Biochemist: What surface of the target does the binder cover?

Structural biologist: Mainly an exposed strand and the hydrophobic face beside it, on a START domain-containing protein from Acrobeloides nanus. The binder is an 87-residue minibinder. All structures and binding effects here are computational predictions, with no experimental measurements behind them.

Biochemist: The target sequence is: MPTWNDNVVFSKVAHTLTENVDIVHYANADVMVVKSRDYVVARMKRIIDGNGYLVARSIELSELPETKGHVRGHIHIGAGRMAPHPTKQDTTVIDYIMCIDLKGLIPKSIVNSAMAKMMQKDYEQTKLHYQKRAN

The starting binder is: MIIFAFRIDLPKKGLTQEEIEKEFEKQIDSAADELSEEERELARKFFKKAAKFLAKLGAQLRASGDGNPSPAQFLQAFVANFPEMFN

Folding the sequences together gives this model.
């Protein structure tokens, strides 16, 4: 049981596949009327051309079925990019996108759609590059 | 389906959680015309978790003593705290 974060019910690595690929099972706490959700997520990290990338998505594992204690959430994609700022010394730009299905609602962007589109484009390029160089 | 996205510049010295939250509130405000109050509340909860994680990231990099943190150092600290951010 996690002890450092009030919003975490539990978090554990279910499988370590490589030093850069694992599967994690975690749950968050209830948020107002939204019941806590658990997630089974495959994660991959990589350095590509000096930039850091993190990609994560929900998977199904038969040994970790949905239980009555939590609603099984679904992350379509979570992706992060960490890169040196192009003009500012000693500054890192962090981009992050999370596409998550909480209730099966029609997708909405909560942050400026132009920024989301730009990050989506960068993610698609990163995903293709990452898949080609998979280690 | 809900999409959360952000971009933030993190200087070597890091940013406090309050500084990061202030930046994210500006980003929420820039989208304000398109968000319901419930959607704004959800965005604030997500970005509060993100801000807490990013502030911890900065503290970890400062504690490491590196003068110029590399993308690999940011990535490793990001991944090491990844379950925290999503929980």
């Amino acid at each position: 049981m996690p002890t450092w974060n009030d919003n975490v019910v539990f978090s554990k690595v279910a499988h370590t596949l490589t030093e850069n690929v694992d599967i994690v099972h975690y749950a968050n706490a209830d948020v107002m009327v939204v019941k806590s959700r658990d997630y089974v997520v495959a994660r991959m990290k990589r350095i590509i051309d000096g930039n850091g990338y993190l990609v994560a998505r929900s998977i199904e594992l038969s040994e970790l079925p949905e239980t009555k204690g939590h609603v099984r959430g679904h992350i379509h994609i979570g992706a992060g990019r960490m890169a040196p700022h192009p003009t500012k010394q000693d500054t890192t730009v962090i981009d992050y996108i999370m596409c998550i299905d909480l209730k099966g609602l029609i997708p909405k962007s909560i942050v400026n759609s132009a920024m989301a589109k730009m990050m989506q484009k960068d993610y698609e390029q990163t995903k293709l590059h990452y898949q080609k160089r998979a280690n | 389906m809900i999409i959360f996205a952000f971009r933030i510049d993190l200087p070597k010295k890091g940013l406090t959680q309050e500084e990061i939250e202030k930046e994210f509130e500006k980003q929420i405000d820039s989208a304000a015309d398109e968000l319901s109050e419930e959607e704004r509340e959800l965005a604030r909860k997500f970005f509060k978790k993100a801000a807490k994680f990013l502030a911890k990231l900065g503290a970890q990099l400062r504690a490491s003593g590196d003068g110029n943190p590399s993308p690999a150092q940011f990535l490793q600290a990001f991944v090491a705290n990844f379950p925290e951010m999503f929980n």

How do they fit together?

Structural biologist: The binder's first strand pairs with the target's through backbone hydrogen bonds to Thr92, Ile94, Tyr96, Met98 and Ile100. Its third helix and tail rest on the target's Leu54, Met82 and Tyr96.

Biochemist: The first trial is R7M, in the binder's first strand. What happens?

Structural biologist: Predicted affinity decreases sharply. Binder Arg7 lies against the target's Val93 and forms a salt bridge with Asp95, despite the like charge of target Arg81 nearby. Methionine cannot make that bridge, and the variant has no reliable placement.

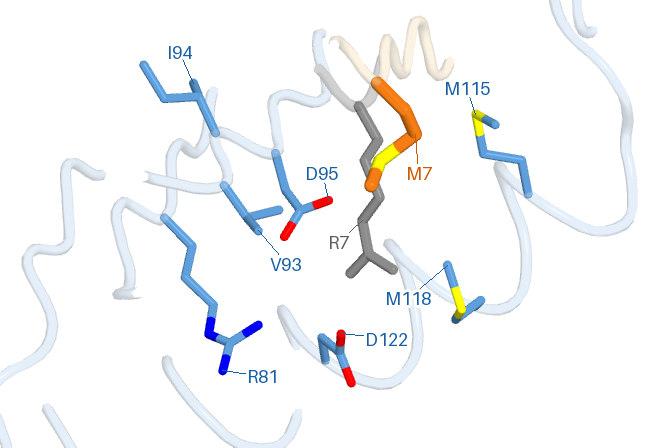
R7M overlaid on the parent's pose near target Arg81, Val93 and Asp95, with the old side chain gray, the new one orange and target residues blue. Throughout, dashed lines are the polar contacts of just the one model drawn; the description keeps to bonds found in a majority of the models.

Biochemist: And R7K, which keeps the charge?

Structural biologist: Another large predicted loss, again without a dependable binding mode. Charge alone seems insufficient. Arginine's longer reach and flat guanidinium group may be what suit target Asp95.

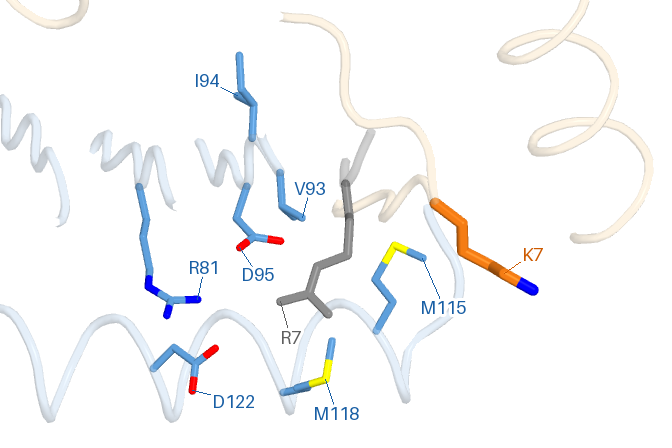
R7K overlaid on the parent's pose near target Arg81, Val93 and Asp95.

Biochemist: What about the neighboring position, with F6D?

Structural biologist: It is predicted to be severely damaging. Binder Phe6 pairs its backbone with target Tyr96 and rests against that residue. Aspartate puts a small, charged group in a hydrophobic spot, which may explain why no convincing complex emerges.

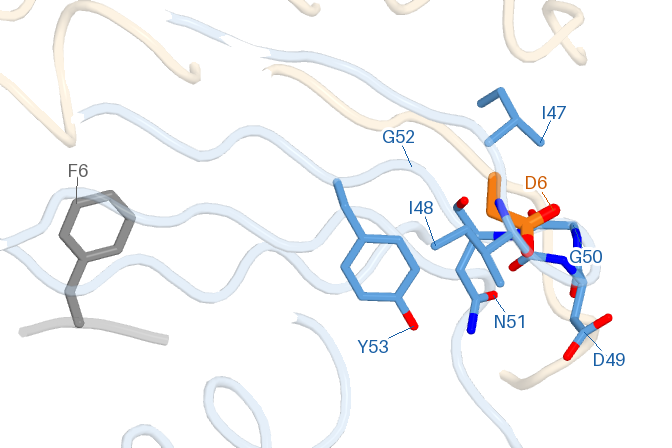
F6D overlaid on the parent's pose, with target Ile47, Asp49 and Tyr53.

Biochemist: How does F82H fare, in the binder's tail?

Structural biologist: Predicted affinity increases. Phenylalanine touches the target's Leu54 and Ala56. Histidine keeps Leu54, adds Gly78 and Tyr96, and hydrogen-bonds to Tyr96, while its backbone bonds to target Arg43. A ring with polar atoms plausibly suits this mixed surface, although the pose also shifts. F82H joins the parent sequence, the best design so far, on which new trials build.

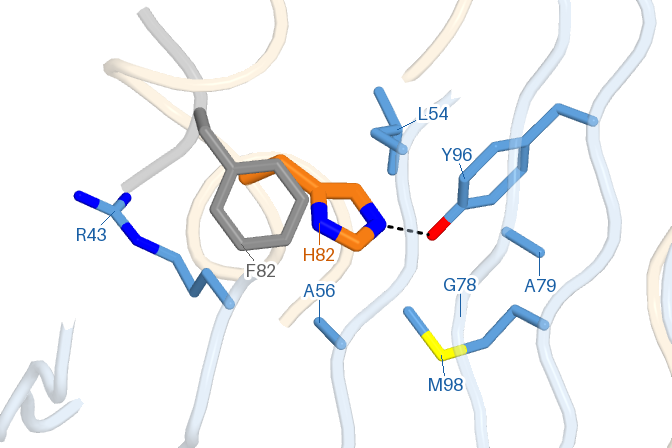
F82H among target Arg43, Leu54, Gly78 and Tyr96.

Biochemist: Next is R7Y+K45A, in the binder's strand and second helix.

Structural biologist: The pair is far inferior by the score and cannot be placed reliably. Binder Lys45 has no consistent target contact, whereas tyrosine at 7 removes the bridge to target Asp95. The earlier Arg7 replacements make that the likelier cause, though this trial cannot separate the two.

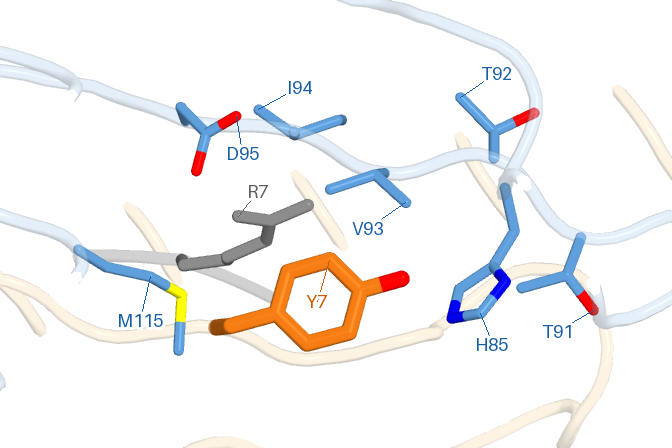
R7Y overlaid on the parent's pose near target Val93, Asp95 and Met115.

Biochemist: And F6I+N87M, in the strand and at the tail's tip?

Structural biologist: Together they give a predicted loss. Isoleucine retains the backbone pairing and contact with target Tyr96. Binder Asn87 hydrogen-bonds to the target's Tyr26, Asn28 and Tyr39, and methionine trades those bonds for contact with Met98. The pose moves, and either mutation could be responsible.

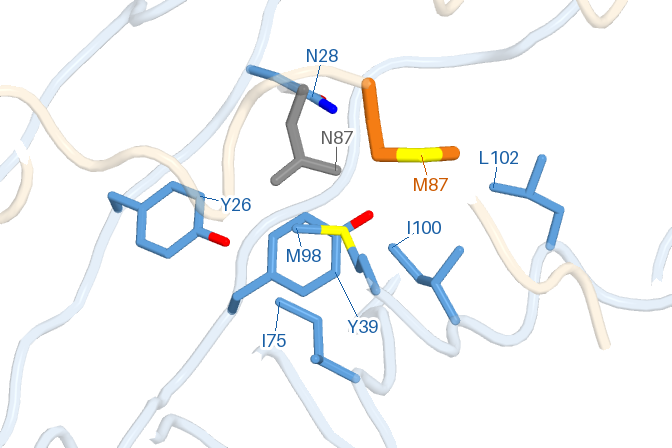
N87M with target Tyr26, Asn28, Tyr39 and Met98.

Biochemist: What does N68S do, in the loop before the third helix?

Structural biologist: It is predicted to be tolerated. Both residues touch target Asp90, and serine adds a hydrogen bond to its backbone. That brings no clear benefit, perhaps because water competes for such bonds, so the parent sequence keeps asparagine.

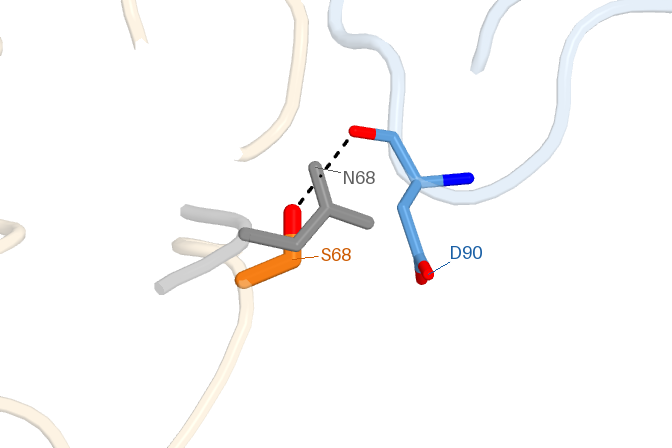
N68S beside target Asp90.

Biochemist: And V79M, within that helix?

Structural biologist: Predicted affinity is essentially unchanged. Methionine keeps valine's contacts with the target's Lys45 and Leu54 and also lies along Arg43. However, binder Glu84 loses its salt bridge to Arg43, possibly offsetting the extra packing. Valine stays.

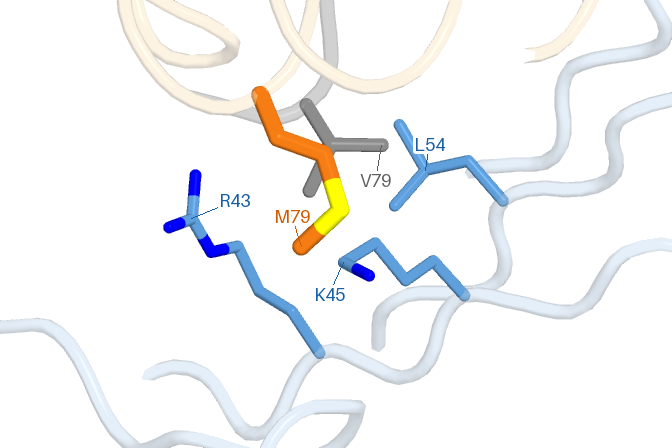
V79M against target Arg43, Lys45 and Leu54.

Biochemist: What about K49Q, in the second helix?

Structural biologist: It is level with the parent sequence by the score and is not kept. Lysine only grazes the target's Asn7 and Val31, and glutamine brushes Trp4, Asn5 and Asn7. The charge seems dispensable at so loose a contact.

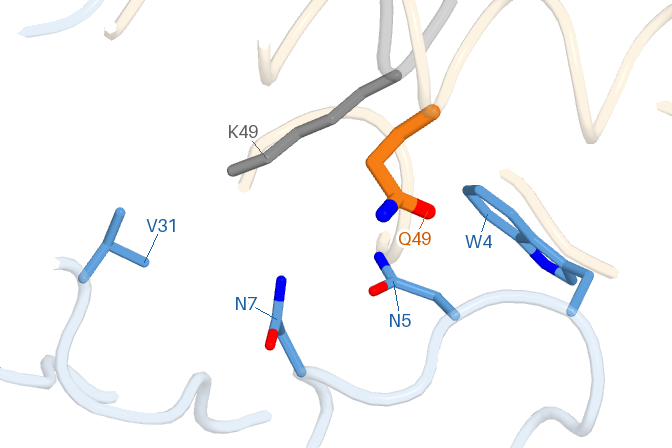
K49Q near target Trp4, Asn5, Asn7 and Val31.

Biochemist: And E39D, earlier in that helix?

Structural biologist: There is no appreciable predicted change. Glutamate has no lasting target contact, and the shorter aspartate only skims target Ile110. The position appears peripheral, and glutamate remains.

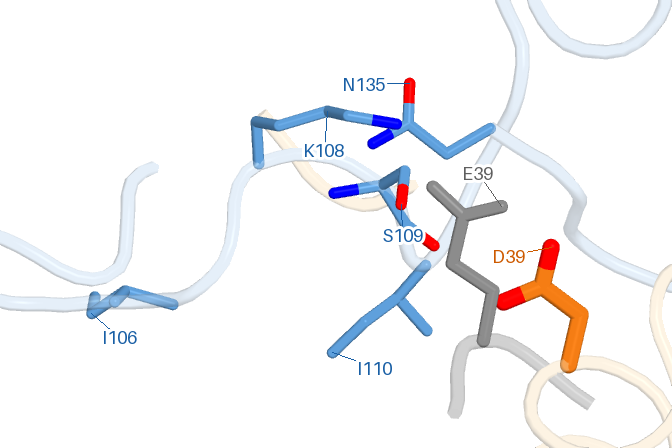
E39D near target Ile106 and Ile110.

Biochemist: Back in the strand, how does F4M do?

Structural biologist: It is predicted to be tolerated, without displacing the parent sequence. The backbone bond to target Met98 survives, and methionine adds contact with target Met32. This position may depend more on strand pairing than on having a ring.

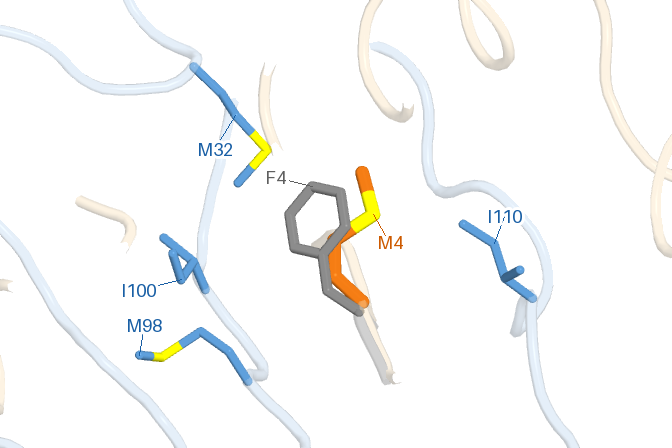
F4M with target Met32, Met98 and Ile100.

Biochemist: And P11I, at the strand's end?

Structural biologist: A large predicted loss, with no trustworthy pose. Proline makes only glancing contact with the target's Asp90 and Thr91, so contacts do not explain this. Its rigid ring may shape the backbone between binder Leu10 and Lys12, which both hydrogen-bond to the target.

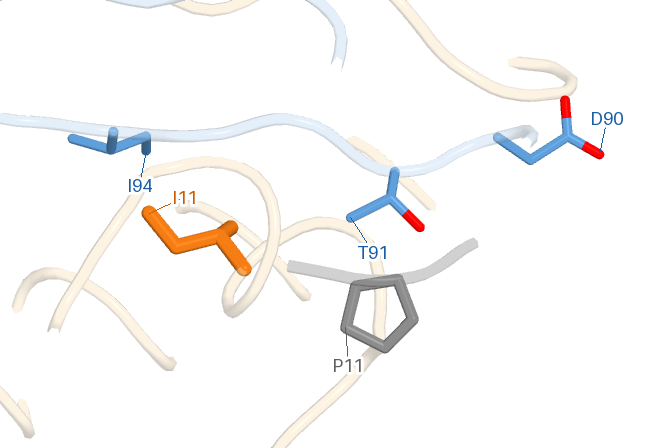
P11I overlaid on the parent's pose near target Asp90, Thr91 and Ile94.

Biochemist: What about K56F+F86Y, in the second helix and tail?

Structural biologist: The pair is about even by the score. Phenylalanine at 56 settles on target Trp4, which lysine hardly reaches. At 86, tyrosine extends the old contact with target Tyr96 to Tyr26, Ala56, Ile75 and Met98. But the pose shifts and binder Glu84 loses its salt bridge, so contacts may simply be exchanged. Neither mutation is kept.

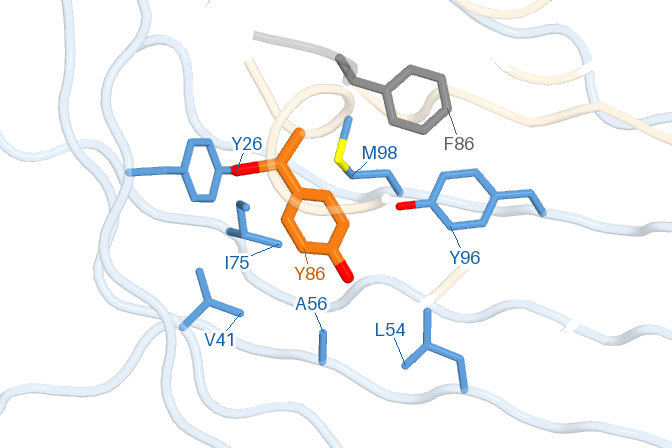
F86Y among target Tyr26, Ala56, Ile75, Tyr96 and Met98.

Biochemist: How does F6L compare?

Structural biologist: Predicted affinity decreases. Leucine preserves the backbone bond and contact with target Tyr96, but the binder shifts, and its Ala5 and Phe46 lose the target's Ile97 and Tyr96, respectively. Taken with the aspartate and isoleucine variants, this suggests that the broad aromatic ring helps seat the binder.

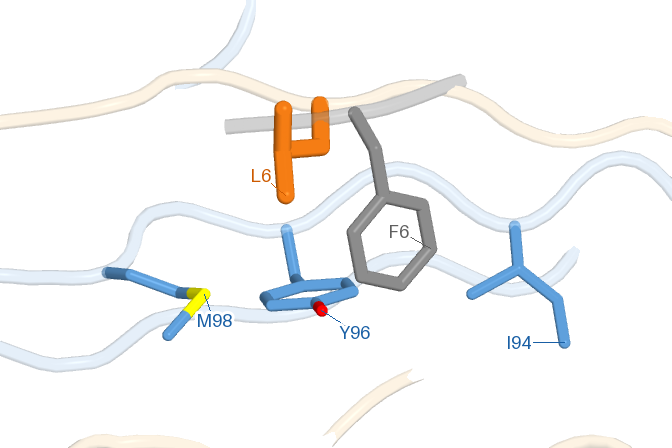
F6L beside target Ile94, Tyr96 and Met98.

Biochemist: And E84D, in the tail?

Structural biologist: It is predicted to be neutral. Glutamate touches the target's Val8 and Tyr26, hydrogen-bonds to Ser11 and forms a salt bridge with Arg43. In a shifted pose, the shorter aspartate bonds to target Asn5 instead. The bridge thus looks replaceable, though glutamate is retained.

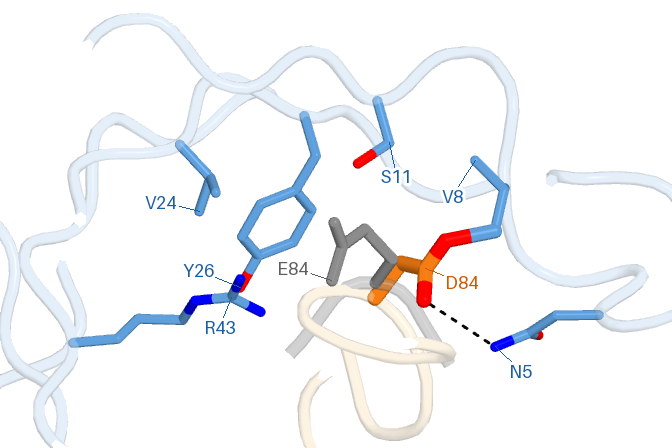
E84D with target Asn5, Ser11, Tyr26 and Arg43.

Biochemist: What happens with I2K+F74Y, in the strand and third helix?

Structural biologist: The combination is predicted to be advantageous. Lysine keeps the backbone bond to target Ile100 and lies against it, giving up isoleucine's contacts with Leu102 and Leu105. Tyrosine touches the target's Met82, Thr92 and Ile94, just as phenylalanine does. Both add polarity, which might suit partly exposed sites, but the contacts offer no clear explanation and neither mutation can be credited alone. Both enter the parent sequence.

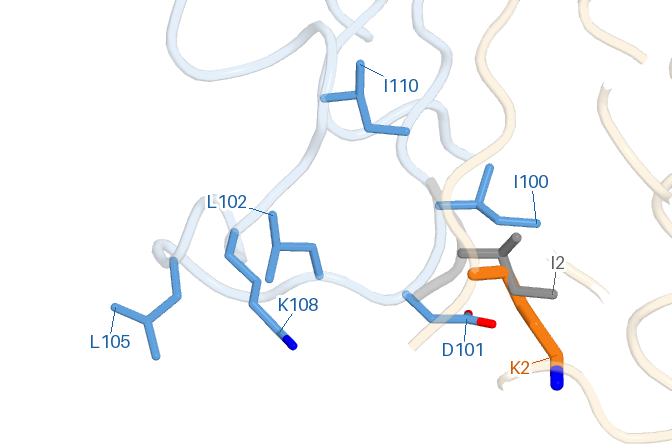
I2K near target Ile100, Leu102 and Leu105.

Biochemist: And N87V on that background?

Structural biologist: Predicted affinity holds about steady. Valine loses asparagine's hydrogen bonds to the target's Tyr26 and Tyr39, but still touches Tyr39 and gains Met98. Those bonds seem optional here, which points tentatively to position 6 in the F6I+N87M loss. Asparagine stays.

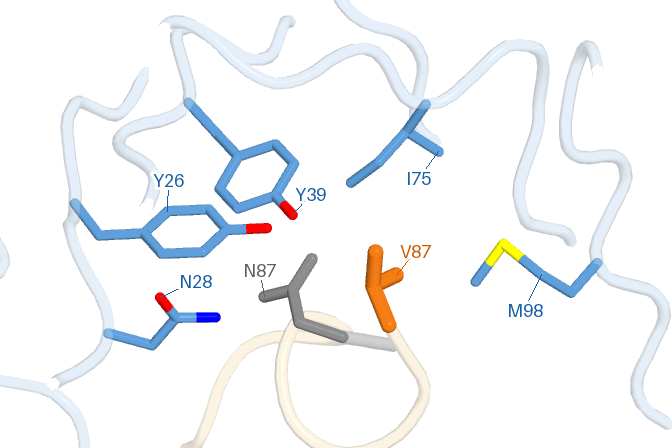
N87V with target Tyr26, Tyr39 and Met98.

Biochemist: What about F46Y, in the second helix?

Structural biologist: It is predicted to be tolerated and is not adopted. The ring's contacts move from the target's Tyr96 and Met98 to Met98 and Ile100. One hydrophobic contact apparently substitutes for another, with no evident benefit from the hydroxyl.

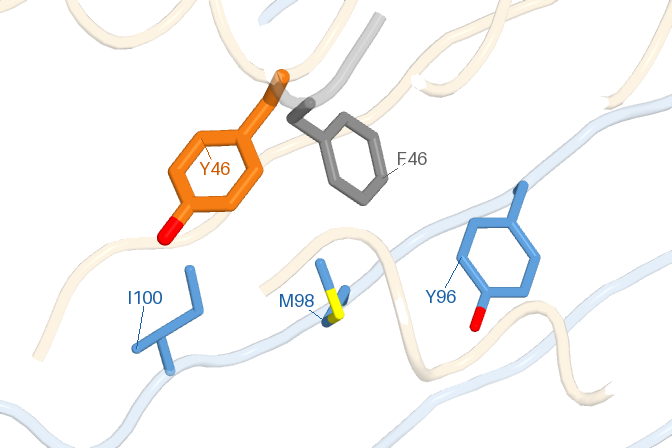
F46Y beside target Tyr96, Met98 and Ile100.

Biochemist: And P83G, in the tail?

Structural biologist: It gives a predicted gain and is carried forward. Proline rests on target Tyr26, whereas glycine makes only faint contact with Asn5 and Tyr96. The new interactions lie elsewhere: binder Lys52 forms a salt bridge with target Asp6, binder Phe53 meets target Asn5, and binder Asn81 hydrogen-bonds to target Trp4. Glycine's flexibility may let the tail rearrange and accommodate the target's N-terminal loop.

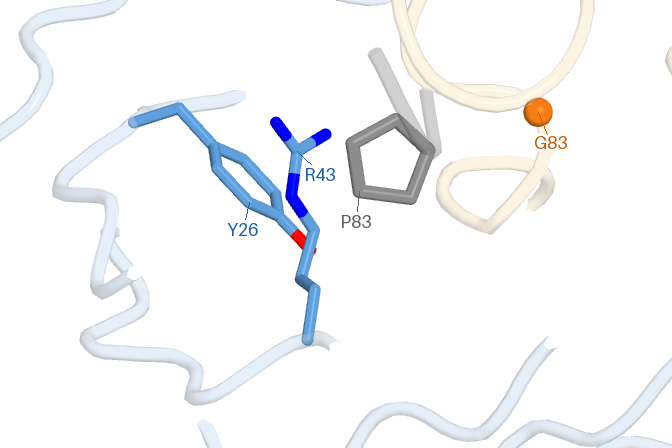
P83G near target Tyr26 and Arg43.

Biochemist: Which design is best overall?

Structural biologist: The one carrying I2K+F74Y+F82H+P83G. It is far superior to the start by the score, and its interface is predicted with confidence.

Its sequence is: MKIFAFRIDLPKKGLTQEEIEKEFEKQIDSAADELSEEERELARKFFKKAAKFLAKLGAQLRASGDGNPSPAQYLQAFVANHGEMFN

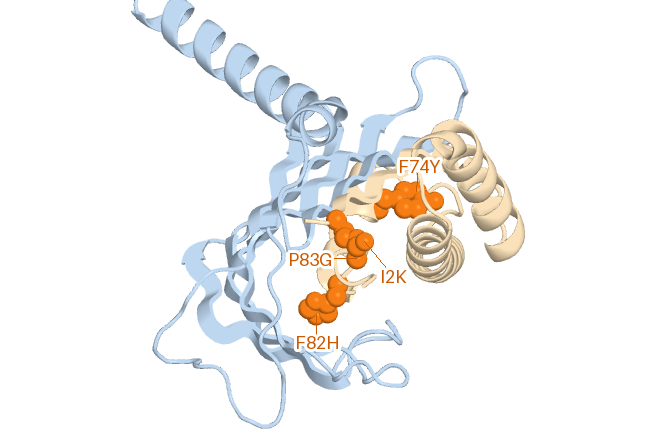
The final complex, with the target pale blue, the binder pale orange and side chains that differ from the start as orange spheres.

Biochemist: So what does this target want from a binder?

Structural biologist: The predictions favor a strand whose positions 2, 4, 6, 8 and 10 pair with the target's backbone from Ile100 to Thr92. That strand does best with phenylalanine at 6 against target Tyr96, arginine at 7 facing target Asp95, and proline at 11. Alongside it, the binder's Pro71, Tyr74, Leu75, Phe78 and Val79 supply largely hydrophobic side chains for the patch around the target's Leu54, Met82 and Ile94, although Pro71, Leu75 and Phe78 are untested by mutation.

In the tail, the predictions favor a polar ring at 82 and flexible glycine at 83. In the final model, binder His82 has moved to the target's Asn5, Val8, Ser11 and Tyr26, so its exact partners are uncertain, while the second helix engages target Trp4 and Asp6. Lysine at 2 and tyrosine at 74 are supported only as a pair.

The predictions argue against replacing binder Arg7, even with lysine, putting an aliphatic or acidic residue at 6, or exchanging Pro11 for isoleucine. They also caution against trusting added contacts alone, since those at binder positions 68, 79 and 86 bring no clear predicted gain.